The surface our binder covers is a patch of helices and neighboring loops on a BLUF domain-containing protein from Sphingomonas. The binder is a helical miniprotein of 83 residues.

Here is the target: MRQIIYASTANATSAANLAPEILRGARAINGISGITGLLCATGDRFMQLLEGPEDSVASAMERIAADSRHRDIDVMIDRDIAGRAFGDWSMAYREKGLPAEALAERIAVSLVDASPEIAERFRAFIG

And here is the starting binder: SYKKYSEGLKDALMNDPKLGAEIAKLMDGKTEEEIKEIFKELLKDVKKEDAEEMLKEFKKYLAPSDKRGNMFVEILEEYIASQ

All structures here are models, and every verdict on binding is a prediction drawn from them, not a measurement. Each mutant is made from the best binder so far, which we call the template.

## Mutant 1

We begin with Met27Gln/Asp28Gly. Met27 rests on target Ile32, while Asp28 touches target Met1 and forms a salt bridge with target Arg84. The mutant is predicted to perform on par with the template, which we keep. Gly28 has no lasting contact, but the binder shifts and Gln27 reaches target Thr36 and Arg84, perhaps compensating.

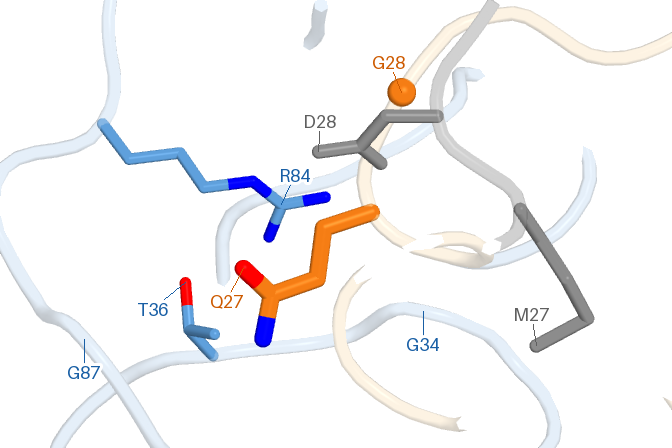
Met27Gln/Asp28Gly near target Thr36 and Arg84, with the old binder laid onto the new pose, old side chains gray, new ones orange and target residues blue. Each close-up shows one of several predicted models, with close polar atoms joined by dashes; the text counts only contacts that most of the models share.

## Mutant 2

In Asp16Asn/Val46Ala, neither original residue holds on to the target. In simulations, this mutant is predicted to bind about as favorably as the template, so nothing is adopted. The replacements make no steady contact either, which probably explains it.

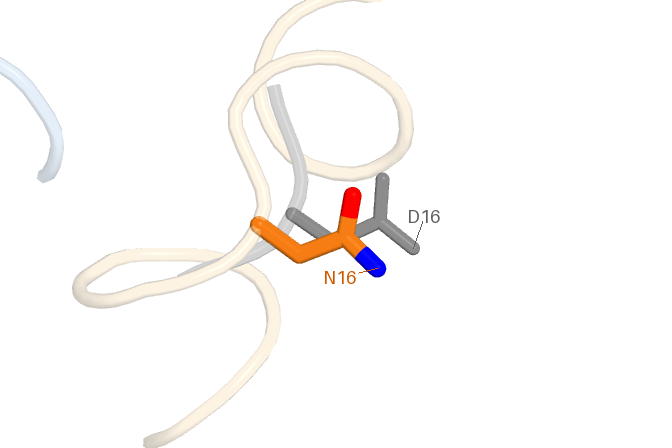
Asp16Asn, with no target residue near enough to draw.

## Mutant 3

Next is Met27Arg/Leu62Val/Lys67Arg. Met27 and Leu62 lie against target Ile32 and Ile29, respectively, and Lys67 grazes target Ser59. The prediction is looser binding. Val62 keeps its partner, Arg27 hydrogen-bonds to the backbone of target Ile32, and Arg67 pairs with target Asp55. These polar gains may not repay the packing lost around Ile32.

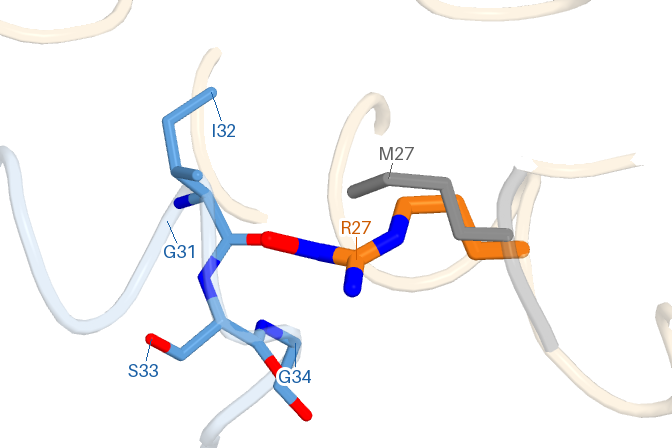
Met27Arg beside target Ile32 and Ser33.

## Mutant 4

Met54Leu/Glu57Leu changes two residues on one helix, both without steady target contacts. This mutant is predicted to outperform the template and takes its place. Leu54 stays out of contact, but Leu57 settles on target Gly25 and Ile29, and binder Phe58 also reaches Ile29. Leucine plausibly suits this nonpolar patch better than a charged glutamate, though Leu54 may contribute indirectly.

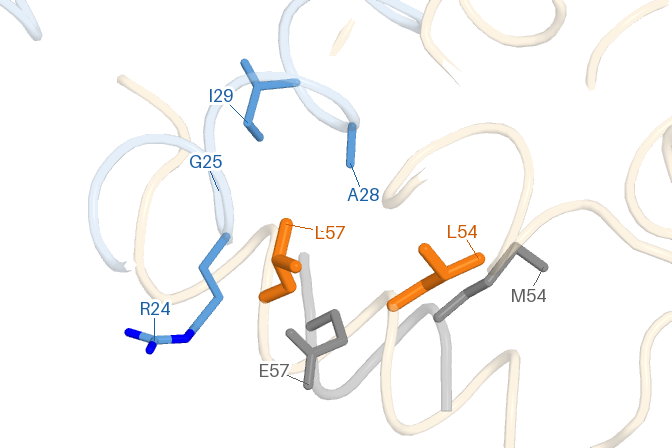
Met54Leu/Glu57Leu near target Gly25 and Ile29.

## Mutant 5

Now take Val46Ala/Ala63Ser/Asp66Glu. Val46 has no partner, Ala63 leans on target Ser59, and Asp66 hydrogen-bonds to target Ser33 and Ser59. The modeled complex is more favorable, giving us a new template. Ala46 remains unengaged, Ser63 brushes target Arg63, and Glu66 forms a salt bridge with that arginine. The charge pair may help, but we cannot separate the three mutations.

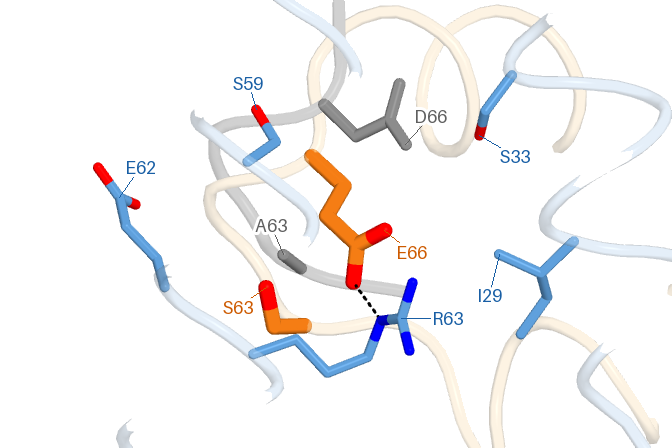
Asp66Glu and Ala63Ser near target Ser59 and Arg63.

## Mutant 6

In Lys25Asp/Glu66Gln, the lysine touches target Arg84 and hydrogen-bonds to the backbone of target Gly87, while the glutamate pairs with target Arg63. Predicted binding is much weaker. The model finds no reliable placement, so we can only infer a cause: glutamine cannot form the salt bridge, and aspartate may be repelled by target Asp88.

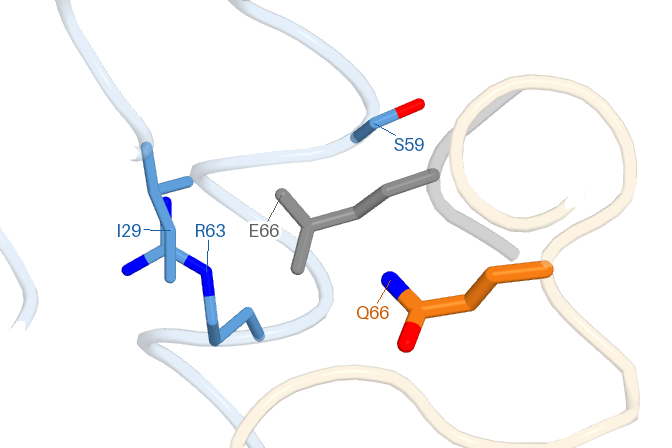
Glu66Gln, laid onto the earlier pose, near target Ser59 and Arg63.

## Mutant 7

Consider Ala24Glu/Asp28Leu/Phe58Tyr. Ala24 sits against target Gly31 and Gly34, Asp28 pairs with target Arg84, and Phe58 covers target Ala28, Ile29 and Ile32. The mutant is predicted to perform far below the template. The binder shifts, Leu28 trades the salt bridge for packing, and Glu24 loses target Gly34. Both Tyr58 and binder Leu13 leave target Ala28. Glutamate may be too bulky for a spot so close to the target backbone.

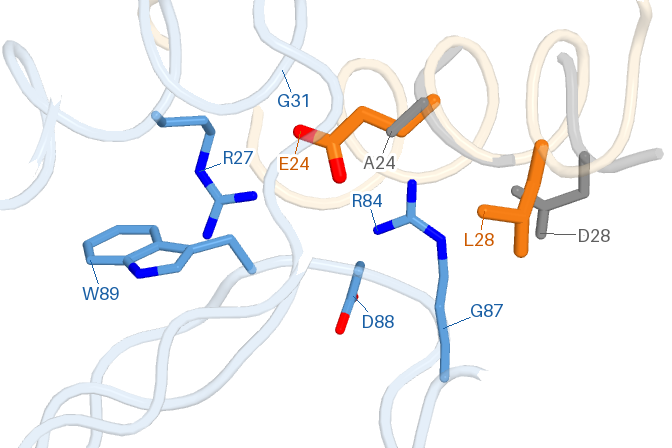
Ala24Glu/Asp28Leu near target Gly31, Arg84 and Gly87, with the old binder laid onto the new pose.

## Mutant 8

With Ile23Val/Phe72Pro, we change an isoleucine that skims target Gly31 and a phenylalanine resting on target Ile32. In simulations, predicted binding is far less favorable. No dependable pose emerges. Proline is the likelier cause, since it removes the aromatic ring and tends to break helices.

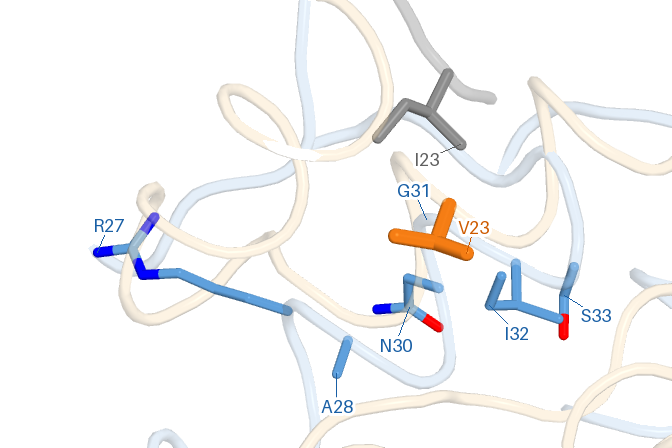
Ile23Val, laid onto the earlier pose, near target Gly31 and Ile32.

## Mutant 9

Then comes Leu57Phe/Phe58Ile/Gly69Leu. Leu57 touches target Gly25, Phe58 spans target Ala28, Ile29 and Ile32, and Gly69 just reaches Ile32. Predicted binding is about the same, and the template stays. Phe57 spreads over target Gly25, Ala28 and Ile29, while Ile58 and Leu69 meet Ile32. The nonpolar cover seems simply to be redistributed.

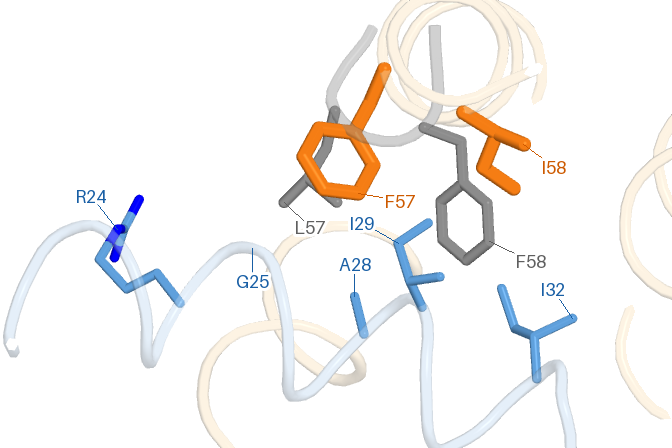
Leu57Phe/Phe58Ile against target Ala28, Ile29 and Ile32.

## Mutant 10

In Ala24Gly/Arg68Trp, the alanine nestles against target Gly31 and Gly34, and the arginine hydrogen-bonds to the backbone of target Ser33. This mutant is computed to do far worse than the template. Its placement is uncertain. Glycine may loosen the helix, and tryptophan may fit poorly among polar neighbors.

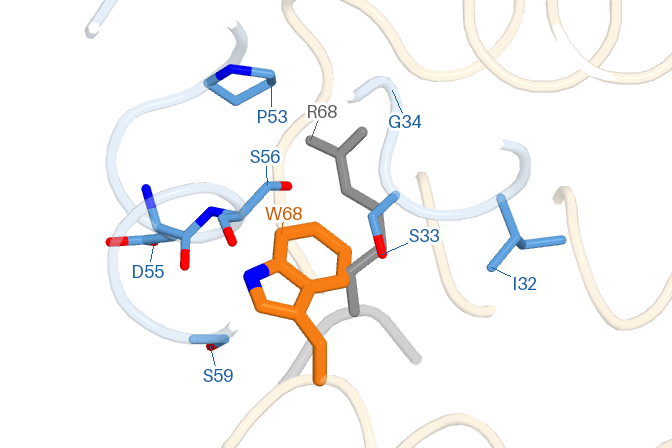
Arg68Trp near target Ser33, Asp55 and Ser56.

## Mutant 11

Next we have Ala21Gly/Glu66Asp. Ala21 touches target Asp88, and Glu66 pairs with target Arg63. The mutant is predicted to bind more favorably, so it becomes the template. Gly21 only brushes target Gly87 and Asp88, Asp66 regains hydrogen bonds to target Ser33 and Ser59, and binder Ala24 gains a backbone hydrogen bond to target Gly31. Glycine may allow a closer approach. Both acids at position 66 have now appeared in improved mutants, so neither is clearly preferred.

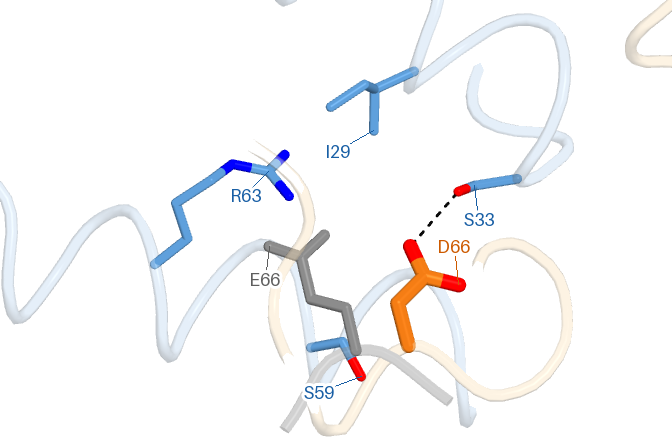
Glu66Asp near target Ser33, Ser59 and Arg63.

## Mutant 12

In Ser65Asp/Lys67Arg, the serine hydrogen-bonds to target Ser59 and Glu62, and the lysine grazes target Asp55. The prediction is tighter binding, and we carry both mutations forward. Neither new side chain holds the target, so their contacts do not explain the gain. The binder does shift, bringing its Met14 onto target Arg27 and Ala28, which may help.

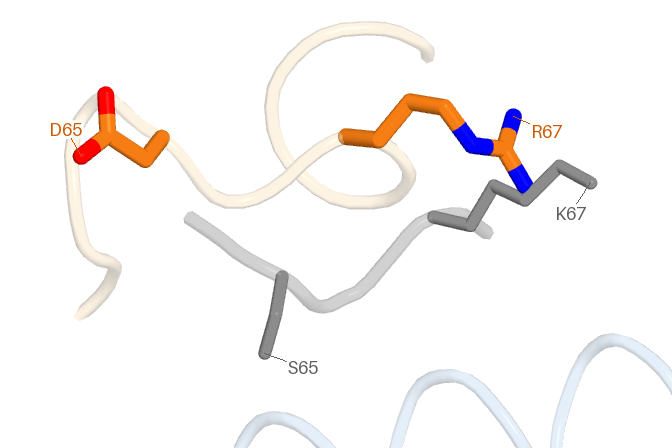
Ser65Asp/Lys67Arg, with the old binder laid onto the new pose and no target residue near enough to draw.

## Mutant 13

Now consider Leu13Glu/Ile23Met/Phe72Ile. Leu13 lies on target Ala28, Gly31 and Ile32, Ile23 skims Gly31, and Phe72 covers target Ile29 and Ile32. Predicted performance falls far below the template. The model cannot settle on a pose. Burying glutamate on this nonpolar patch is probably costly, and losing the ring at position 72 may add to that.

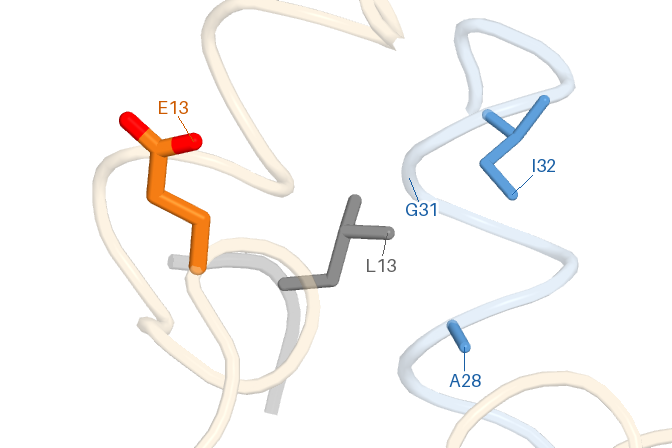
Leu13Glu, laid onto the earlier pose, facing target Ala28, Gly31 and Ile32.

## Mutant 14

Gly21Tyr/Lys30Met changes residues that lightly touch the target, Gly21 at Gly87 and Asp88, and Lys30 at Pro53. The modeled complex is much less favorable. Met30 has no steady partner, and Tyr21 presses on target Gly87 and Asp88. The binder moves and its Met14 leaves target Arg27, suggesting that the ring acts as a wedge.

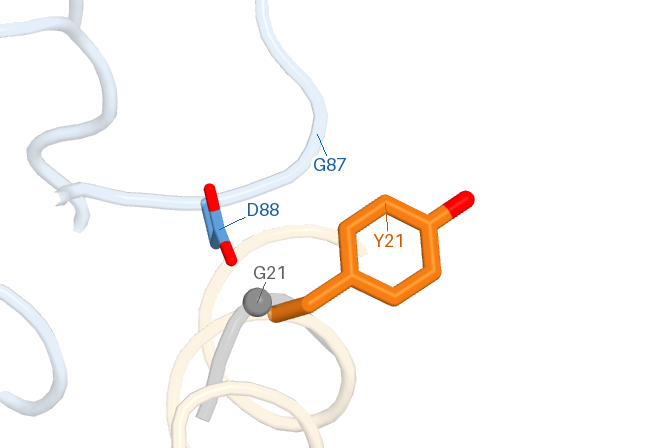
Gly21Tyr against target Gly87 and Asp88.

## Mutant 15

In Lys25Glu/Leu57Phe/Arg68His, Lys25 touches target Gly87, Leu57 now only grazes target Arg24, and Arg68 hydrogen-bonds to target Ser33 and Ser56. Binding is predicted to loosen. Glu25 loses contact, Phe57 covers target Gly25 and Ile29, and His68 gives up the serine bonds for one to target Asp55. Phe57 appeared earlier without a net loss, so suspicion falls on the other two.

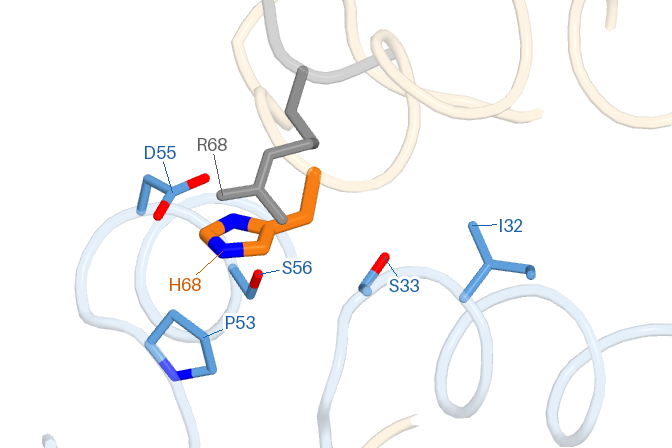
Arg68His near target Ser33, Asp55 and Ser56, with the old binder laid onto the new pose.

## Mutant 16

In Gly21Ala/Ile35Arg, the glycine brushes target Gly87 and Asp88, and the isoleucine rests on target Pro53. The mutant is predicted to perform far worse than the template. Ala21 meets target Asp88, and Arg35 keeps Pro53 while adding a salt bridge to target Asp55. Yet binder Met14 loses its packing on target Arg27 and Ala28. Either larger side chain could be disturbing the fit.

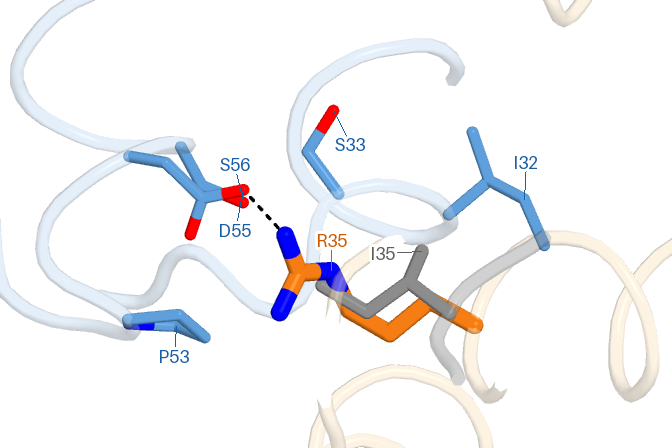
Ile35Arg near target Pro53 and Asp55.

## What the target asks for

Our best design is mutant 12: SYKKYSEGLKDALMNDPKLGGEIAKLMDGKTEEEIKEIFKELLKDAKKEDAEELLKLFKKYLSPDDRRGNMFVEILEEYIASQ

It carries Ala21Gly, Val46Ala, Met54Leu, Glu57Leu, Ala63Ser, Ser65Asp and Lys67Arg. It is predicted to bind far better than the starting binder, with a confidently modeled interface.

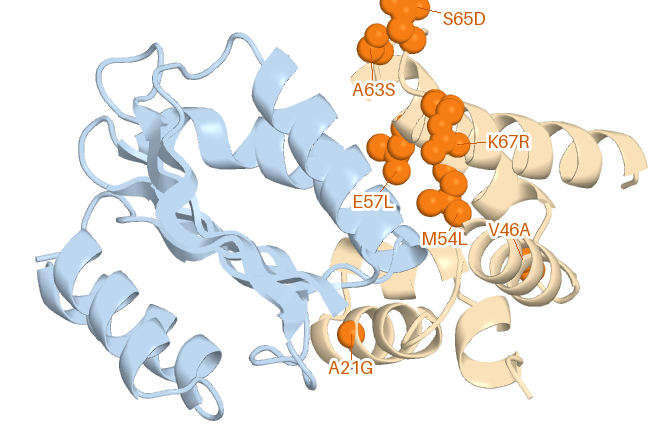
The final complex, with the target pale blue, the binder pale orange and side chains that differ from the start as orange spheres.

Because mutations always came in groups, our lessons are inferences. The predictions favor nonpolar cover over target Ala28, Ile29 and Ile32, supplied by binder Leu13, Met27, Phe39, Phe58, Leu62 and Phe72. Binder Met14 and Tyr61 extend that cover toward target Arg24, and a nonpolar residue suits binder position 57.

At the edges, they favor an acid at binder position 66 facing target Arg63, and Arg68 bonding to target Ser33 and Ser56. Binder Asp28 pairs with target Arg84, though that bridge seems replaceable. Near the target's glycines, small residues do best: glycine at binder position 21 and alanine at 24.

The predictions argue against a charge at binder position 13, an acid at 25, bulk at 21 or 24, and losing the ring at 72. And a new salt bridge to target Asp55 is no guarantee of progress, since the mutants that added one were predicted to bind more weakly.